Nanobody side chains at the surface of DsrE

Let us begin with an aspartate. It sat on a helix of our target, the sulfur reduction protein DsrE from Lactobacillales, facing the backbone of a nanobody's CDR2 loop. Every structure here was computed, and every change in binding reflects a model's judgment of the predicted interface, with nothing measured.

The target: MNTIFHIDDPRQWPTVRSNLQHMSDWLHHQKMSGQIILLINGEAVSQAVKNATIDLQAVIDQGVQVAVCHHSMTQRGITRPELQPGLTVVPSGVVELALRQHAGFAYIKP

The starting binder: QVQLQESGGGLVQPGGSLRLSCAASGFTFSDYLMSWVRQAPGEGREWVSDIGPYRGRTFYADSVKGRFTIARDNVKNTLYLLMDSLKSDDTAVYYCARSVGFGYGASDSDYDHWGQGTQVTVSS

The predicted pose of the binder on its target:
Amino acid sequence: MNTIFHIDDPRQWPTVRSNLQHMSDWLHHQKMSGQIILLINGEAVSQAVKNATIDLQAVIDQGVQVAVCHHSMTQRGITRPELQPGLTVVPSGVVELALRQHAGFAYIKP
Amino acid sequence: QVQLQESGGGLVQPGGSLRLSCAASGFTFSDYLMSWVRQAPGEGREWVSDIGPYRGRTFYADSVKGRFTIARDNVKNTLYLLMDSLKSDDTAVYYCARSVGFGYGASDSDYDHWGQGTQVTVSS
């Protein structure tokens, strides 16, 4: 079961972290295969940088692939070297969301 | 080129122990979730364990919990599986795999690279 989670508002980080943990735990307990992707765009990209309070490395350790919208980074003057390690940069967050849903991913936004 | 090479398999008696190693090259090993997956003769692949790249979070299949320990050395680019209290049901080829997501079900879509495998045989 493949799921893409979406965050574009930094105020939603606690909810998104909780939802990612619940999905990871549930797939383990059910012995189900699946990719979990977190797509970050909009103002939420401010927490993808190295000095942010959100620990994306802990998110990746849960088996989550983390993708950041390049367009949202550019709008905020954020460059790839400033990002926390292990993140994927995609050209457009909304296009990535659409492509994944077209590929059969469930879509979840808080 | 991504390469994964397992070693440390062999013949062991029930109750014995083995340590498997997986040497990784051609990618930034320290950034990837890594998994052990096994395949017994005539059966499908069975996920064994995962370890996260940054915070050391581990997951184990119920069949191996308490007996197997997954570990990684990001300086040596090596993944380990310490297997204790081995049973005949643990007889399998053990694969090291690089995860693209949840490595839980041992599906090809969960891993983008696999090692060649190492044989573990538990027999009296």

Numbering runs sequentially along each chain, without an antibody scheme, and our aspartate was target Asp61. At the start, binder residues 54 to 57 gave it backbone hydrogen bonds, while binder Trp47, Phe59 and Tyr104 gathered around target His28. In CDR3, Phe102 lay against target Ile36 and Gly63, and Asp110 hydrogen-bonded to target Ser33. Each mutant was made from, and compared with, the best design so far, which I will call the template.

1. Once Gly101→His was introduced in CDR3, the predicted interaction stayed about the same. The glycine had only grazed target Gln35, Gly63 and Gln65, and the histidine found no lasting partner. There seemed to be room for a ring but nothing for it to hold, and the template stayed.

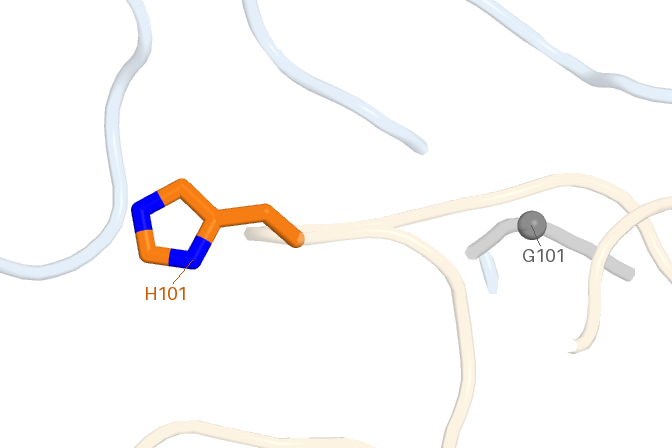
Gly101→His, with the old side chain gray and the new one orange; target residues, blue elsewhere, are too distant to be drawn. Here and below, any dashes link polar atoms that lie close in one sampled model; some don't hold up in repeat predictions, and the text doesn't count them.

2. The model said that Asp31→Asn, in CDR1, greatly weakened the interface. The aspartate had no steady contact with the target, yet with a neutral amide there the binder could not be placed reliably. The contacts did not explain this, and the swap was dropped.

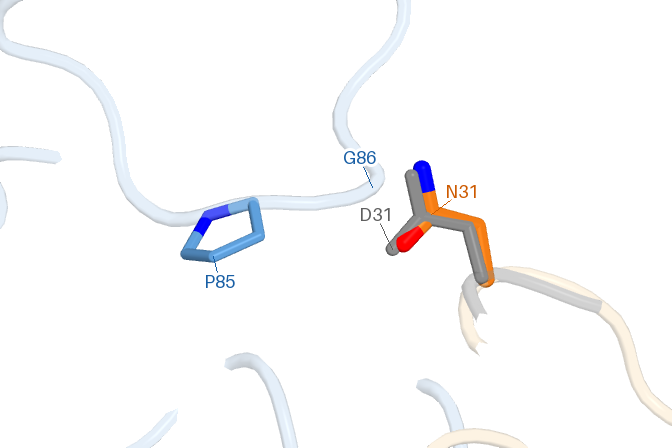
Asp31→Asn, overlaid on the template's pose near target Pro85 and Gly86.

3. The binder was next modified through Leu33→Ser + Tyr104→Phe, and its predicted affinity fell sharply. Leu33 in CDR1 had brushed target Ile60, Asp61 and Gly63, and Tyr104 in CDR3 had rested on target His28. The mutant had no convincing binding mode and was set aside. By itself, it could not tell us whether the lost leucine or the lost hydroxyl mattered.

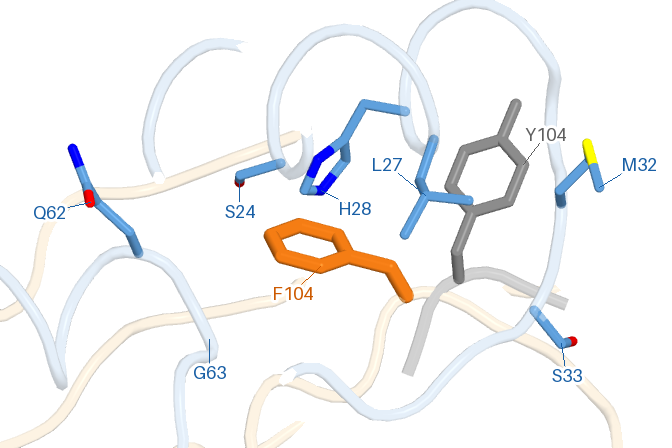
The Tyr104→Phe swap of this pair, with target residues including Leu27, His28 and Met32.

4. The sequence containing Arg55→Ile was predicted to bind far more loosely and was not kept. This CDR2 arginine had formed a salt bridge with target Asp55, hydrogen-bonded to target Gln57, and lain along target Ala58 and Asp61. With isoleucine, the model lost confidence in the complex. Those polar contacts may have mattered in this template, or a side chain branched so near the backbone may have strained the loop.

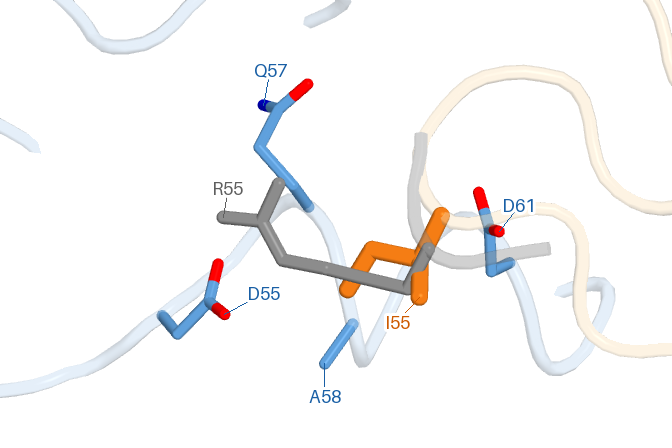
Arg55→Ile beside target Asp55, Gln57, Ala58 and Asp61.

5. With Asp110→Gln in CDR3, the modelled interaction persisted much as before. The aspartate's hydrogen bond to target Ser33 gave way to packing against target Ser33 and Gly34, plus hydrogen bonds to the backbone of target Gly34 and Gln35. One polar arrangement apparently replaced another of similar worth, and the template stood.

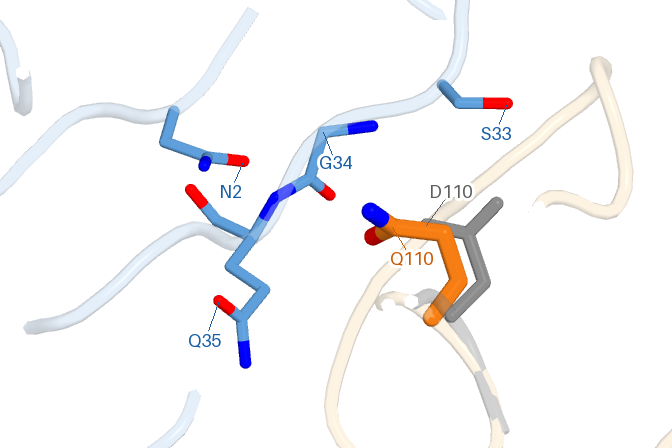
Asp110→Gln with target Asn2, Ser33, Gly34 and Gln35.

6. According to the model, Tyr104→Phe alone left the interface essentially intact, so the template did not change. Phenylalanine leaned on target His28 just as tyrosine had, suggesting that the hydroxyl was dispensable. Now think back to the third mutant: its loss probably came from Leu33→Ser, alone or in combination, however light that leucine's contacts had looked.

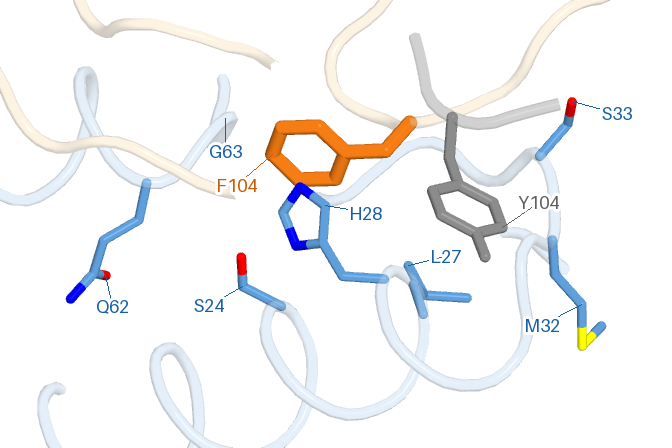
Tyr104→Phe among target residues including Ser24, Leu27 and His28.

7. Through Tyr104→Pro + Asp110→Leu, both in CDR3, the binder's predicted affinity rose. Proline kept the contact with target His28 and added Lys31 and Met32 in the adjoining loop. Leucine traded the hydrogen bond to target Ser33 for packing on target Ser33 and Gly34. Meanwhile, target Gln62 exchanged its contact with binder Arg57 for one with Phe102. A stiffer CDR3 with more nonpolar surface may have suited this patch, though neither swap could take sole credit. The pair entered the template.

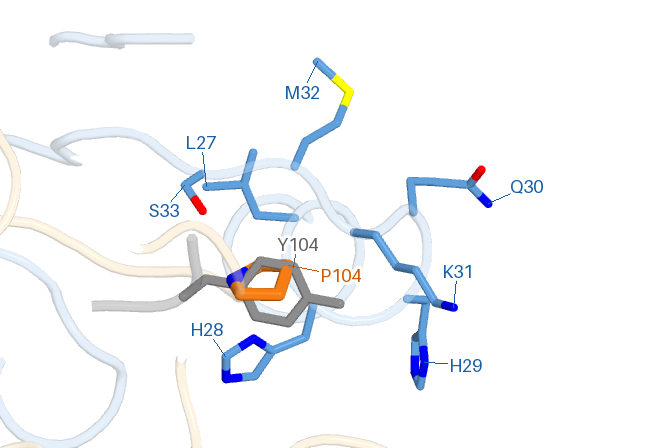
The Tyr104→Pro swap of this pair, along target residues Leu27 to Ser33.

8. The sequence carrying Arg57→Phe bound much more loosely in the model and was discarded. This CDR2 arginine had paired with target Asp25 and met target Asp61 through packing and a backbone hydrogen bond. The mutant's position on the target was uncertain. A neutral ring was plausibly a poor substitute for a positive charge between two carboxylates.

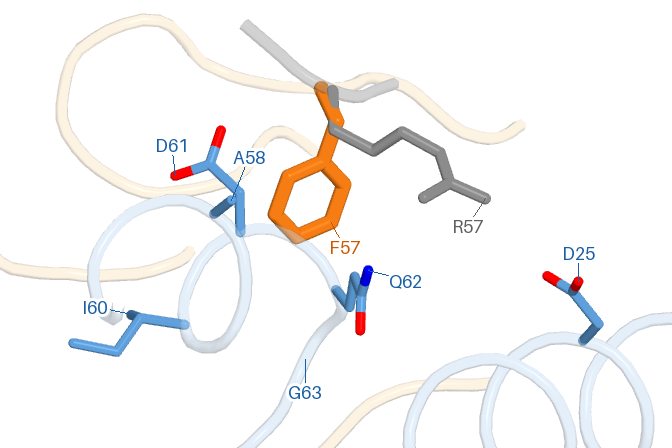
Arg57→Phe, overlaid on the template's pose, with target residues including Asp25, Asp61 and Gln62.

9. Once Phe102→Val was made in CDR3, the predicted interaction strengthened. The ring had touched target Ser24, His28, Gln62 and Gly63. Valine settled against target Leu27, His28, Ile36 and Gly63, and kept the backbone-to-backbone hydrogen bond with target Gly34. Binder Val100 and Ser109 also gained contacts with target Gln35, so the smaller side chain may have let the whole loop seat more closely. This mutant became the template.

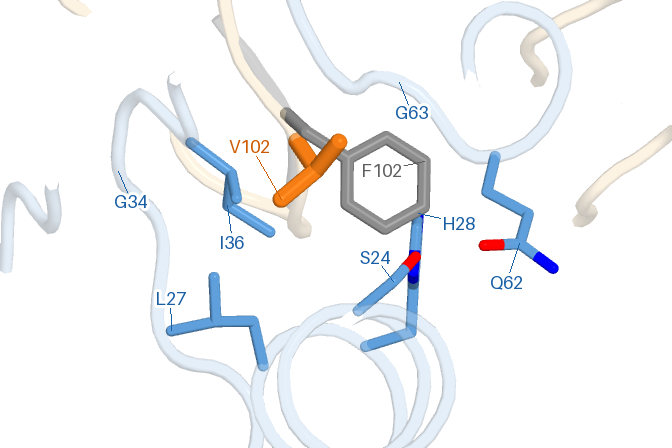
Phe102→Val with target residues including Leu27, His28, Gly34, Ile36 and Gly63.

10. The model said that Gly103→Thr + Leu110→Glu weakened the interface severely, and neither swap was kept. In CDR3, the glycine had skimmed target Leu27, His28, Met32 and Ser33, while the leucine had covered target Ser33 and Gly34. No dependable complex emerged. Threonine may have crowded the loop, or glutamate may have put charge where packing was preferred; the pair did not separate these possibilities.

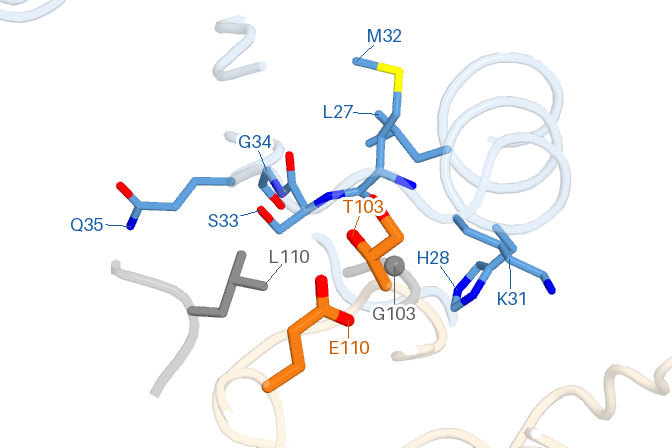
Gly103→Thr + Leu110→Glu near target Leu27, His28 and Lys31 to Gln35.

11. The binder was then altered through Pro53→Tyr, and its expected affinity dropped steeply. The CDR2 proline had nestled against target Ile60 and Asp61, whereas the tyrosine mutant could not be positioned with confidence. Proline is compact and restricts the backbone, so a large ring may have disturbed both the fit and the shape of the loop. Proline stayed.

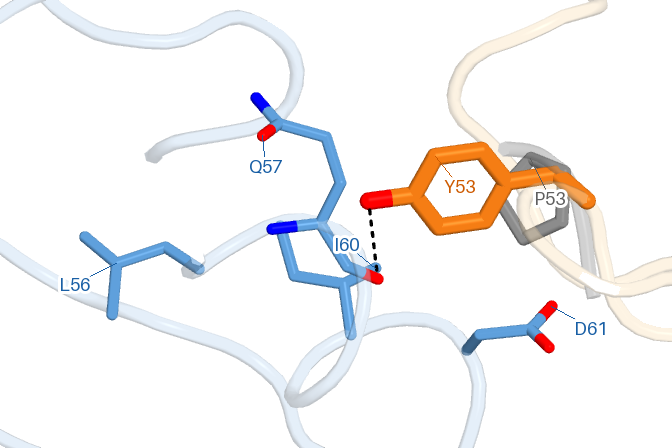
Pro53→Tyr beside target Leu56, Gln57, Ile60 and Asp61.

12. The sequence containing Gly52→Arg was predicted to bind far more tightly. Where the CDR2 glycine had scarcely reached target Asp61, arginine lay against it and hydrogen-bonded to the backbone of target Gln62. Binder Tyr54 gained packing on target Asp61 and Val100 on target Gln65, although Pro53 lost its packing and Tyr54 left target Pro85. A long, positive hydrogen-bond donor probably suited this space beside an acid, even with no salt bridge assigned. The swap joined the template.

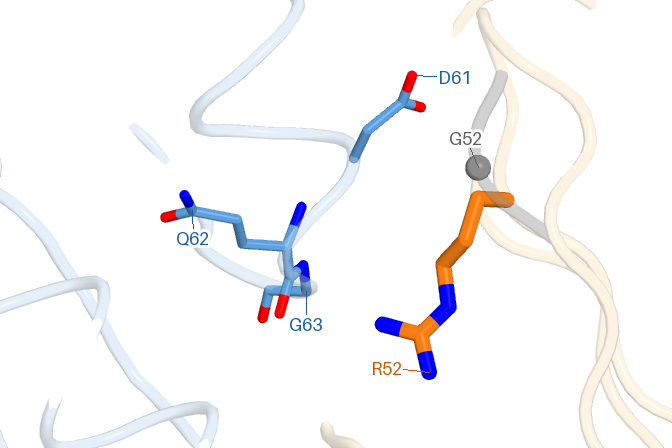
Gly52→Arg with target Asp61, Gln62 and Gly63.

13. After Tyr54→Phe + Arg55→Gly went into CDR2, the computed interaction was little changed, and the template remained. Phenylalanine kept the packing on target Gln57, Ile60 and Asp61 and added target Pro85, while binder Arg52 lost its hydrogen bond to target Gln62. Why was glycine tolerated where isoleucine had not been? In this template Arg55 offered only a backbone hydrogen bond to target Asp61, which glycine also made, so the side chain was presumably expendable by now.

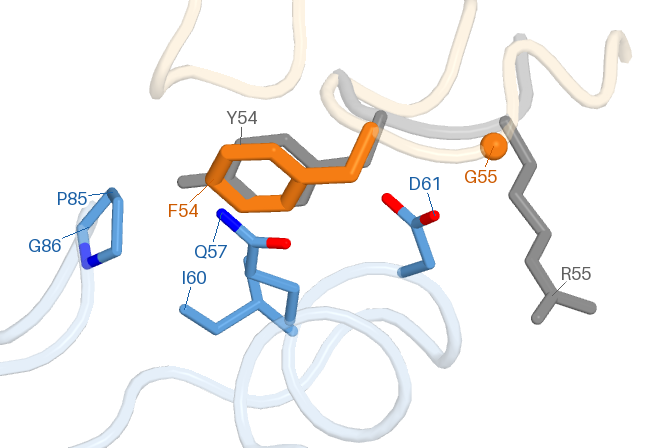
Tyr54→Phe + Arg55→Gly with target Gln57, Ile60, Asp61, Pro85 and Gly86.

14. In the model, Gly103→Ile + Gly105→Leu left the interface far weaker, and both were rejected. Within CDR3, Gly103 had lightly touched target Met32 and Ser33, and the backbone of Gly105 had hydrogen-bonded to that serine. The mutant found no trustworthy placement. The loop may have needed glycine's small size or backbone freedom, though I cannot say at which position.

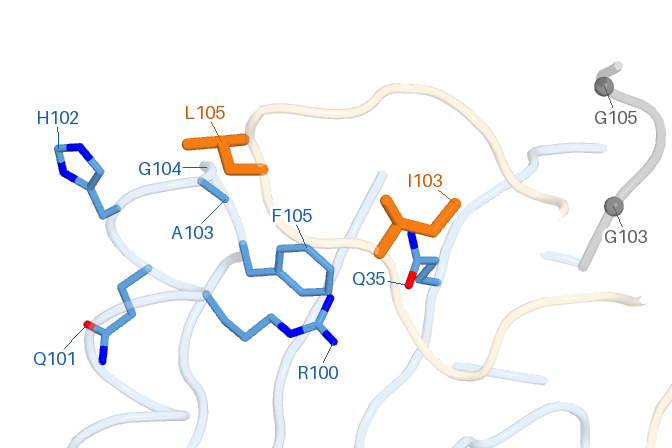
Gly103→Ile + Gly105→Leu, overlaid on the template's pose, with target Gln35 and target Arg100 to Phe105.

15. When the binder was modified through Tyr54→Phe alone, its predicted affinity held roughly steady. The ring still sat on target Gln57, Ile60 and Asp61, now reaching target Pro85 too, and the backbone bond to target Asp61 survived. The hydroxyl appeared to add little, but without a gain the template kept tyrosine.

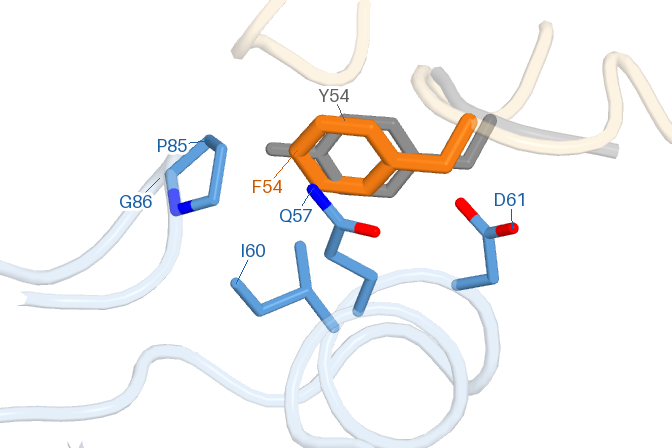
Tyr54→Phe beside target Gln57, Ile60, Asp61, Pro85 and Gly86.

16. The sequence bearing Leu110→Ser was computed to bind more loosely, so leucine stayed. Serine replaced the packing on target Ser33 and Gly34 with a hydrogen bond to Ser33. Nearby in CDR3, Pro104 lost target Met32 and Gly105 lost its bond to target Ser33; new packing by binder Pro53, Val102 and Pro104 did not compensate. I infer that leucine's bulk helped seat CDR3 along this target loop.

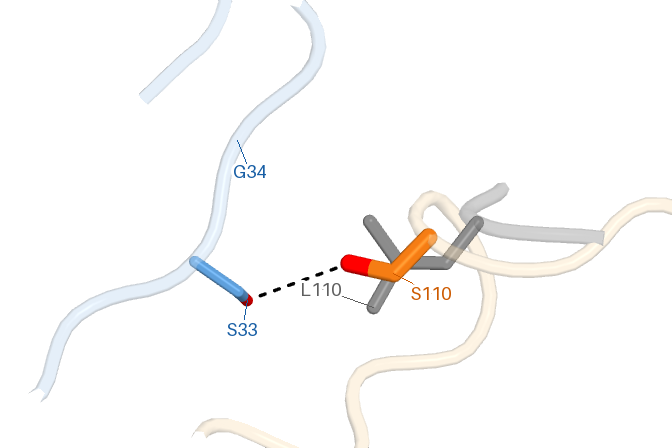
Leu110→Ser next to target Ser33 and Gly34.

17. Once Tyr54→Asn was introduced in CDR2, the predicted interaction weakened greatly, and the swap was dropped. Asparagine added hydrogen bonds to target Gln57 and Asp61 but gave up the ring's contact with target Ile60. Binder Arg52 also lost its bond to target Gln62, though the thirteenth mutant had tolerated that. Since phenylalanine had served as well as tyrosine, the likeliest cost was the loss of a broad nonpolar surface.

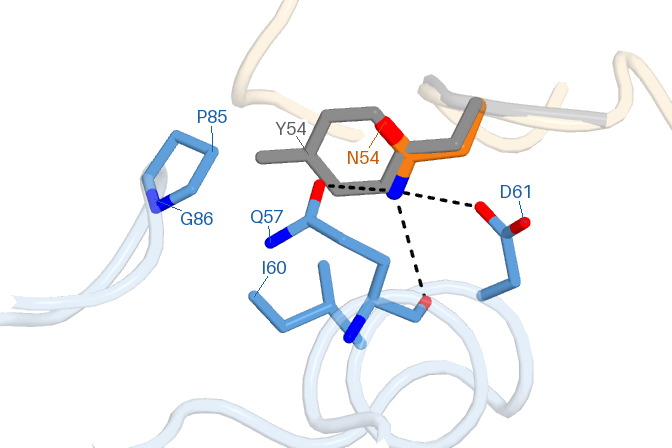
Tyr54→Asn with target Gln57, Ile60, Asp61, Pro85 and Gly86.

18. The model said that Ser109→Glu, in CDR3, left the interface about as strong as before. Both residues hydrogen-bonded to target Gln35 through their own backbone, which probably explained why added length and charge mattered so little. The template was retained.

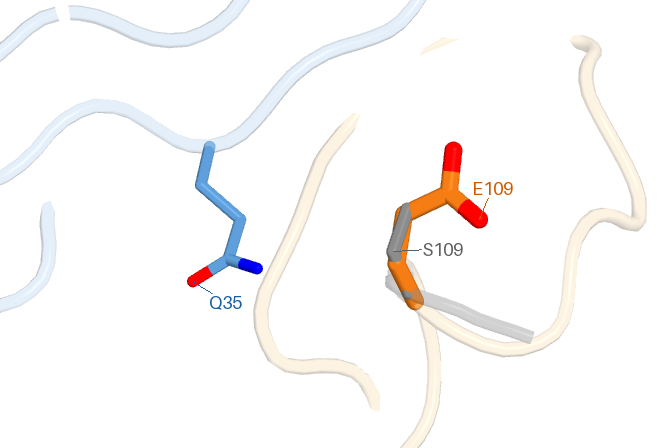
Ser109→Glu beside target Gln35.

The best design overall was therefore the twelfth mutant, carrying Gly52→Arg + Phe102→Val + Tyr104→Pro + Asp110→Leu. Its interface was modelled with confidence, and it was predicted to bind far better than the starting nanobody.

Its sequence: QVQLQESGGGLVQPGGSLRLSCAASGFTFSDYLMSWVRQAPGEGREWVSDIRPYRGRTFYADSVKGRFTIARDNVKNTLYLLMDSLKSDDTAVYYCARSVGVGPGASDSLYDHWGQGTQVTVSS

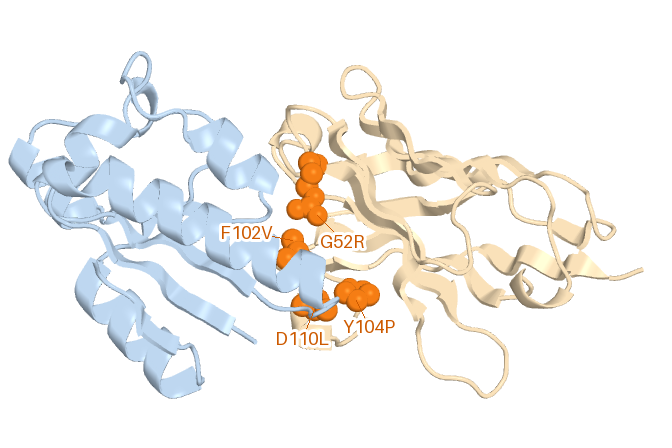
The whole final complex, with the target pale blue, the binder pale orange, and side chains that differ from the start as orange spheres.

So what did this target want? Around target Asp61, the predictions favored a CDR2 offering backbone hydrogen bonds, with arginine at binder position 52 and an aromatic ring at 54 to cover target Ile60. They also favored keeping binder Pro53 and Arg57, although each was tested against only one bulky replacement.

Along target Lys31 to Gln35, they favored a CDR3 that combined backbone hydrogen bonds with modest nonpolar side chains: valine at 102, leucine at 110, and the proline at 104 that arrived with it. Binder Val100 on target Gln35 and Gln65, Phe59 on target His28, and a salt bridge from framework Asp62 to target Lys31 supported the modelled interface but were never varied. Binder positions 101 and 109 each tolerated the swap tried.

The predictions argued against a small polar residue at binder position 54 or 110, isoleucine at 55, and asparagine at 31. On the less direct evidence of paired swaps, they also discouraged disturbing Leu33 or the glycines at 103 and 105. Above all, they favored keeping close nonpolar packing over trading it for extra side-chain hydrogen bonds.